Engineer: Which surface of the target does this minibinder cover?

Analyst: A patch of helices, a strand and neighboring loops on a DUF3291 domain-containing protein from Alphaproteobacteria. All structures and binding outcomes here are computed predictions, not measurements.

Engineer: The target sequence is: MGRHLLAQYNVATLKAPLESAESAEFRNALDAINALGEAQPGFVWRAKGEGFDSATPAPEQNPQYIVNLTVWESAEALAAFAYRTEHRLYVRNREAWFHPRSGPSFVLWWIPKDHTPTDIEGEARLADLAANGPTEHAFDFANRFPPPLVNRADAV

The 69-residue starting binder is: PMEVEKLFDELFEIIDRSPASEELKTKYKFRLLHIFLTYAGQPEGRGFTAEGSRARMREVLAEFEEAAR

Predicted complex (target, then binder):
């Protein structure tokens, strides 16, 4: 059986368009936060470009709807990143930056190591979590599931 | 008032310094992280409150301490 990696997808709705003056502090902070994630041991990759990059939101959709999609070797690697001080900017500024959201704002799921997840997949997983609660197909930090590895040689 | 961020830091440190197994510590740190990140995504004025988040964090610590006994 092949190895699996952990996908993470999160969304937010800004109170003002990403490219506006009102969102400049958020926009400027994203580069530092993304760099921290990319430097974290166990980081694999981050979706970039239109719709994913903080500087390049999806142009025909809501410019206030921000998405982030990352892939990690383990839940522990992702958690170590999420504990870092830079995420505290979101806590401190949430009232200024974000509209409230009904339901979960982030979701985790396992992918085969050679699979590249998409924003369409991420939205489907987020919808699954919202509708069904945590399952092996879509979960969160509080209700984690092991990767779908069935067996491993017990040598040693 | 005790801020959600400050309480998260205090409780995370308590769990981290515990002599409990790394597996147990990781489980409860993840539960604490979930509460923190959920709070970060919800402005307070829509029924999700800092007091509620702090109460849930304290419950996580209490459960951890019972499990670590």

Each design mutates the best so far, the reference. Which binds more tightly, binder mutant F8W or the start?

Analyst: The start, by prediction. F8, in helix 1, rests against target Y83. Tryptophan yields no reliable binding geometry, so excess bulk is only a possible explanation.

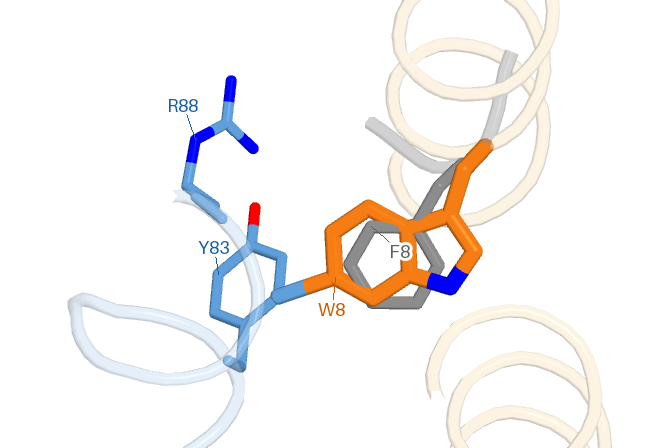
F8W beside target Y83 and R88, with the old side chain gray, the new orange and target residues blue. In every panel, a dashed line is a polar contact in that particular model; the text counts only contacts that most of the models share.

Engineer: Describe the effect of P43E.

Analyst: Improvement, and a large predicted one. This loop proline touches target H99 and P100. Glutamate instead meets R101, P104 and S105, hydrogen bonding to the serine's side chain and backbone. Binder Q42 also gains hydrogen bonds to the target backbone at F98 and R101, suggesting that the loop settles better without proline's rigid ring. This becomes the reference.

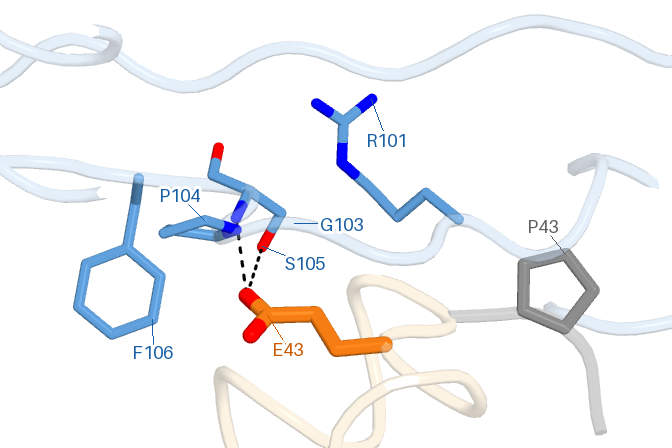
P43E near target R101, P104 and S105, with the old binder overlaid on the new pose.

Engineer: Is L37K with Y39F beneficial?

Analyst: No, it is predicted to be detrimental. In helix 2, lysine keeps leucine's contacts with target F106 and F141 but brings charge to nonpolar rings. F39 still touches target V91 and R94, without tyrosine's hydrogen bond to R94. Either mutation could contribute.

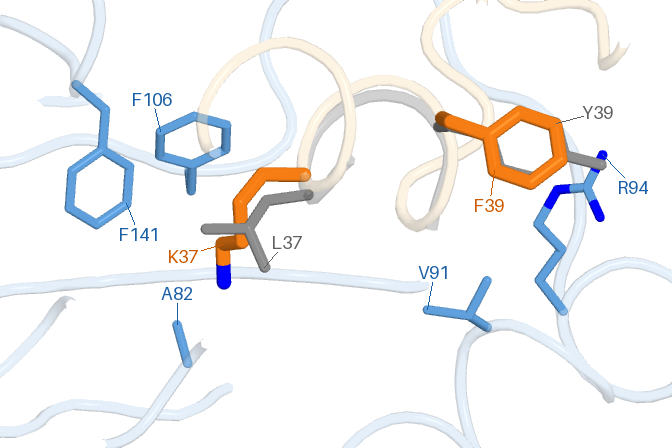
L37K and Y39F among target V91, R94, F106 and F141.

Engineer: How does R46D with G52E change affinity?

Analyst: It is expected to lower it greatly. Loop residue 46 loses its contacts with target S102, G103 and P104, and binder Q42 loses its bond to target F98. Position 52, in helix 3, has no lasting target contact either way. Added negative charge or losing glycine may unsettle the loop.

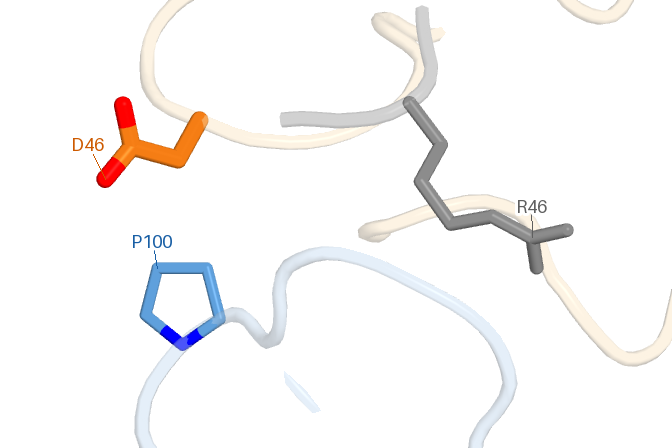
R46D near target P100, with the old binder overlaid on the new pose.

Engineer: Which binds more tightly, F12R with A40G or the reference?

Analyst: The reference, by a wide predicted margin. In helix 1, arginine keeps the contact with target Y83 but approaches positively charged target R88. In helix 2, glycine trades alanine's faint contacts for one with target E95, and binder L37 loses target F106. Repulsion and a looser helix are both plausible.

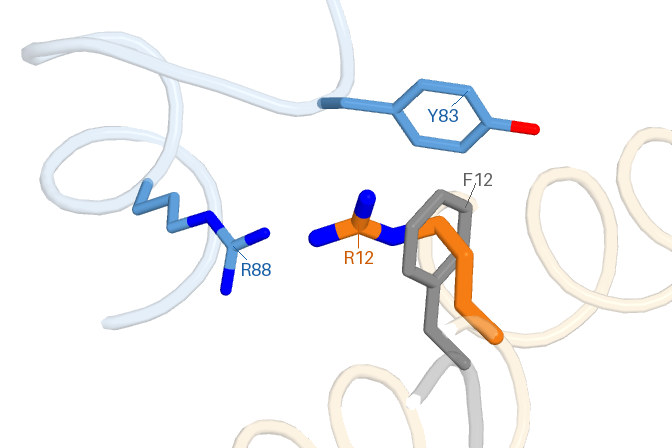
F12R beside target Y83 and R88.

Engineer: What effect does F30L with E43Q have?

Analyst: None, essentially, in the prediction. In helix 2, leucine keeps target F141 and R144 but loses A75, E76 and A79. Glutamine touches only target G103. Since the S105 bonds disappear without evident cost, the earlier gain may owe much to removing proline. The reference stays.

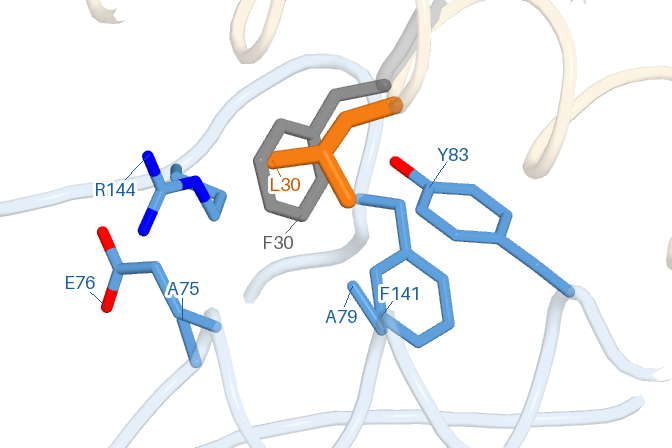
F30L among target A75, E76, A79, F141 and R144.

Engineer: Does R46S help engagement?

Analyst: No, it is modelled as inconsequential, although serine gives up arginine's contacts with target S102 through P104. Losing those contacts therefore seems insufficient to explain the R46D and G52E result.

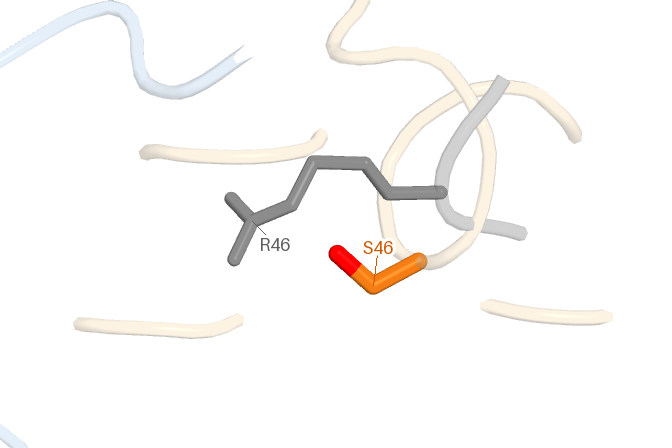
R46S, with the old binder overlaid on the new pose and no target residue close enough to draw.

Engineer: What does F12K do to affinity?

Analyst: It is expected to leave it about unchanged. Lysine touches target Y83 as phenylalanine does, perhaps through its hydrocarbon stem, so a ring seems optional here.

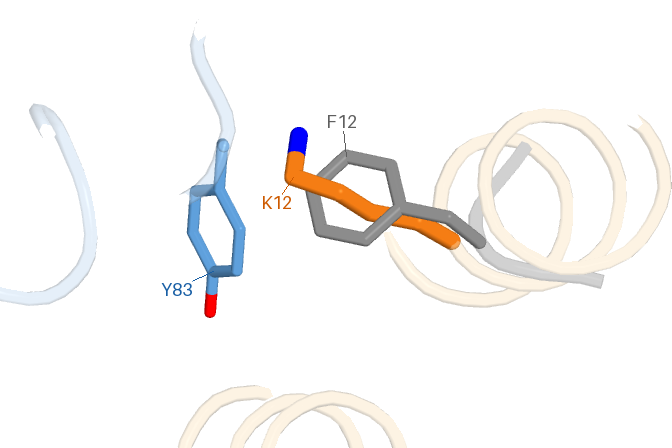
F12K beside target Y83.

Engineer: How does F30I with Y39D compare with the reference?

Analyst: The reference is predicted to bind far more tightly. F30 spans target A75, E76, A79, F141 and R144, while Y39 lies on target V91 and R94. The variant cannot be placed reliably. Losing both rings may remove too much packing, but their shares are unknown.

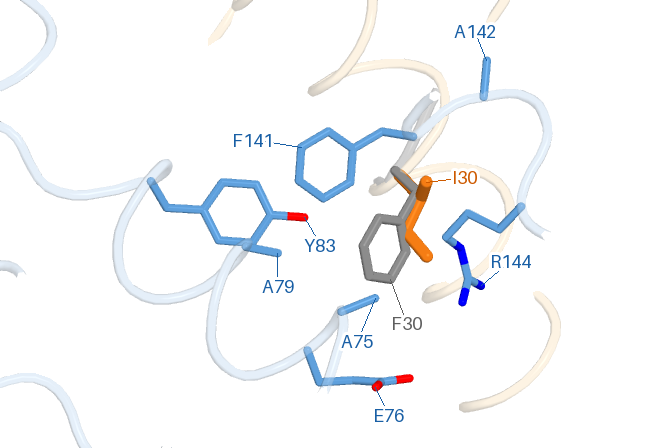
F30I overlaid on the earlier pose, near target A75, A79 and F141.

Engineer: A verdict on L33W with A50D?

Analyst: Decline, and a steep computed one. L33, in helix 2, nestles among target A79, A82, Y83 and F141. Tryptophan loses A79 and may fit awkwardly. In helix 3, A50 only grazes target R94, whereas aspartate forms a salt bridge with it but sits near negative target E95. Either mutation could be responsible.

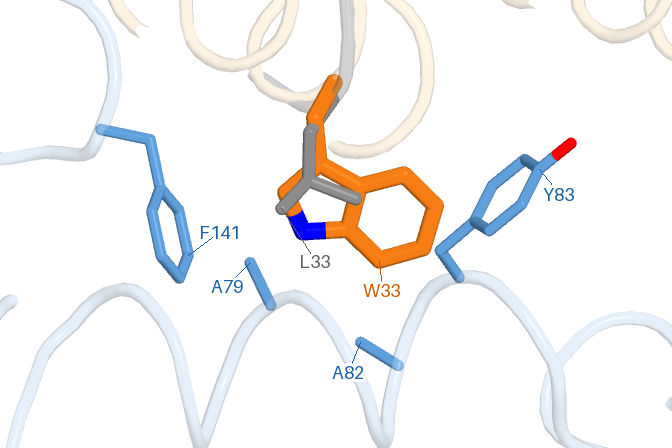
L33W among target A79, A82, Y83 and F141.

Engineer: Can Y39M be called beneficial?

Analyst: No, it makes little predicted difference. Methionine keeps the contacts with target V91 and R94 without the hydrogen bond. That bond looks dispensable, which points toward L37K as the liability in the earlier pair.

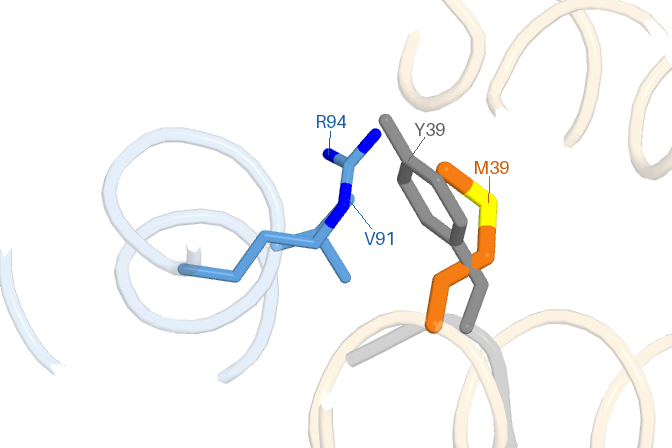
Y39M beside target V91 and R94.

Engineer: How does E44A affect affinity?

Analyst: Predicted affinity hardly moves. This loop glutamate touches target P100 and shares a backbone hydrogen bond with R101, but lies near like-charged target E95. Alanine just brushes P100 and R101, so reduced repulsion may offset lost contact.

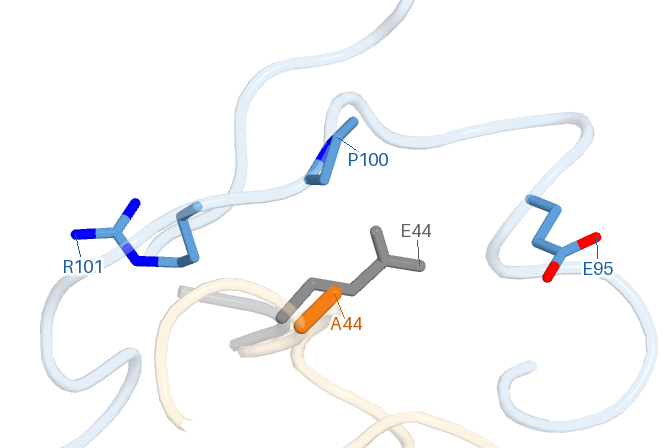
E44A near target E95, P100 and R101.

Engineer: Which holds tighter, F36V with E43D or the reference?

Analyst: The reference, still carrying only P43E, is predicted to. F36, in helix 2, leans on target R88 and V91, while valine scarcely reaches V91. The shorter aspartate bonds to the backbone of target G103 instead of S105. Reduced reach at either position could explain it.

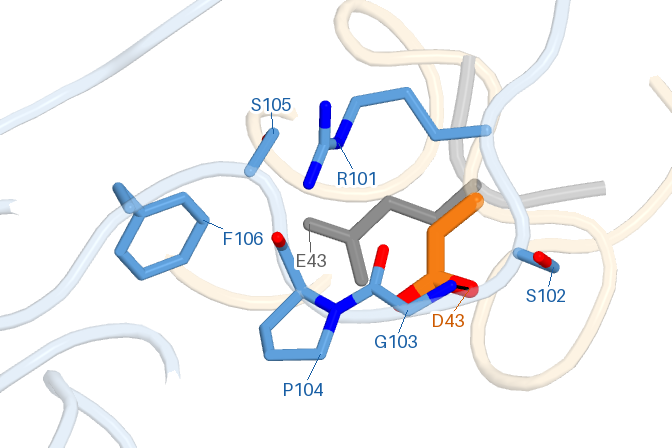
E43D along target residues R101 through F106.

Engineer: Sum up F30V with L33A.

Analyst: A large predicted decline. The original side chains share target A79 and F141, and shrinking both plausibly leaves that nonpolar patch underfilled. No dependable pose emerges to confirm this.

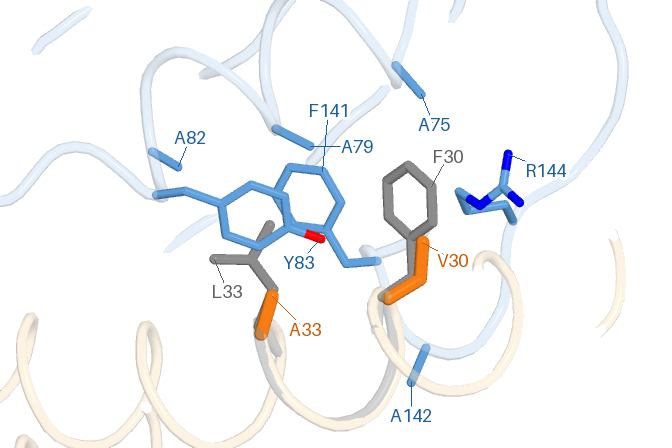
F30V and L33A overlaid on the earlier pose, near target A79, Y83 and F141.

Engineer: Is F36L with T38A beneficial?

Analyst: Yes, it is predicted to improve binding. Leucine keeps the contacts with target R88 and V91, and alanine, like threonine, only skims target F106. Binder E5 regains a salt bridge with target R88 while leaving V91. Both new residues favor helices and may steady helix 2, though neither can be credited alone. This becomes the reference.

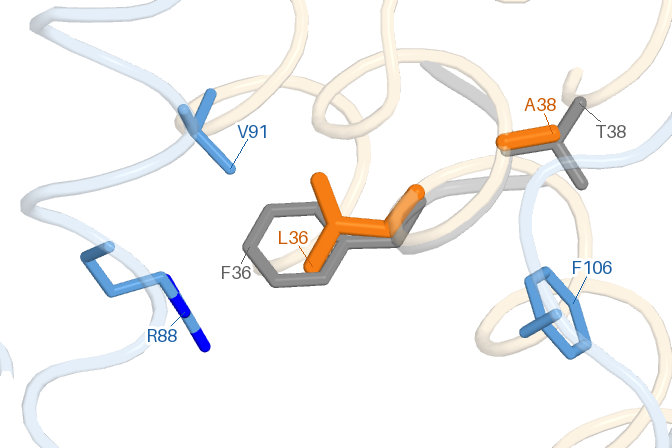
F36L and T38A near target R88, V91 and F106.

Engineer: How does E5Q with E43R change affinity?

Analyst: It is expected to lower it sharply. E5, in helix 1, forms salt bridges with target R88 and R92, which neutral glutamine cannot make. Arginine replaces a glutamate beside target R101 and might be repelled. Without a trustworthy pose, both explanations remain inferences.

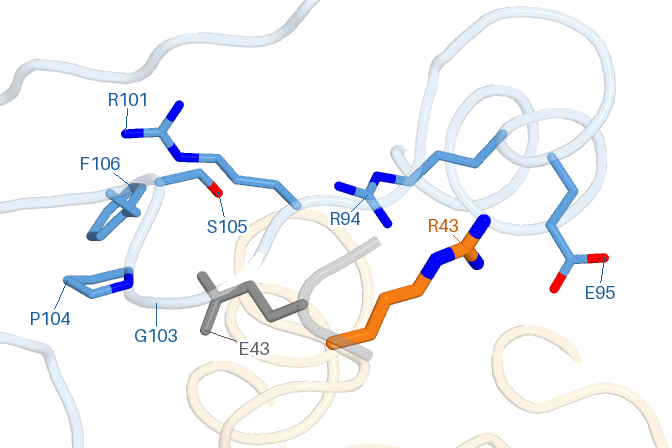
E43R near target R101, P104 and S105.

Engineer: Which binds more tightly, H34L with G41Y or the reference?

Analyst: The reference, by a large computed margin. In helix 2, H34 contacts target F106, D140 and A142, while G41 lightly touches target R101 and S105. Leucine removes a polar ring and tyrosine may crowd the helix end, but the variant's placement is too uncertain to tell.

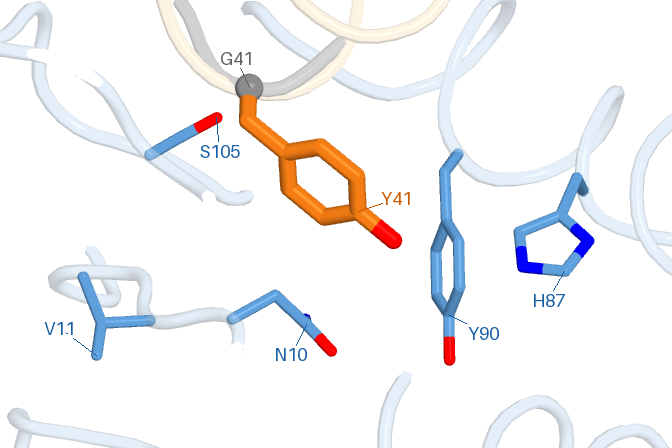
G41Y overlaid on the earlier pose, near target H87, Y90 and S105.

Engineer: Which design is best overall?

Analyst: The one carrying P43E, F36L and T38A, predicted to bind far better than the start, with a confidently modelled interface: PMEVEKLFDELFEIIDRSPASEELKTKYKFRLLHILLAYAGQEEGRGFTAEGSRARMREVLAEFEEAAR

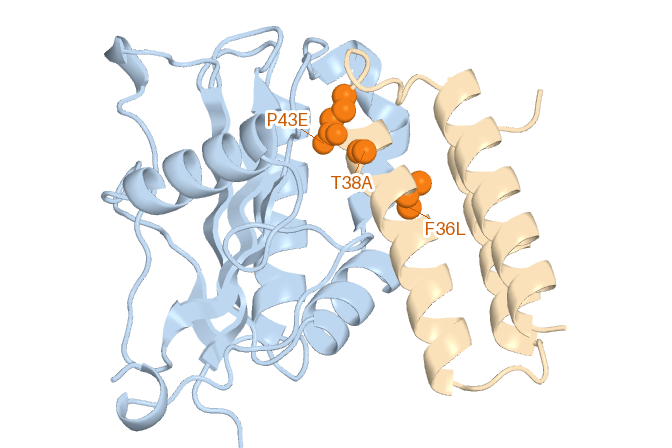
The final complex, with the target pale blue, the binder pale orange and side chains differing from the start as orange spheres.

Engineer: What does this target want from a binder?

Analyst: The predictions favor a nonpolar face on helix 2, with F30, L33 and L37 around target F141, H34 beside target F106, and L36 and Y39 against target V91. They favor glutamate over proline at binder position 43, in a loop where Q42 bonds to the target backbone. On helix 1, acidic E5 and D9 meet target R88, and F8 covers target Y83.

Binder positions 12, 39, 44 and 46 tolerate lysine, methionine, alanine and serine respectively, and L30 with Q43 is also tolerated. The predictions disfavor tryptophan at binder position 8. From paired mutations, and so less certainly, they also argue against shrinking 30 and 33 together, bulk at 33 or 41, charge at 37 or 39, and positive charge facing the target's arginines.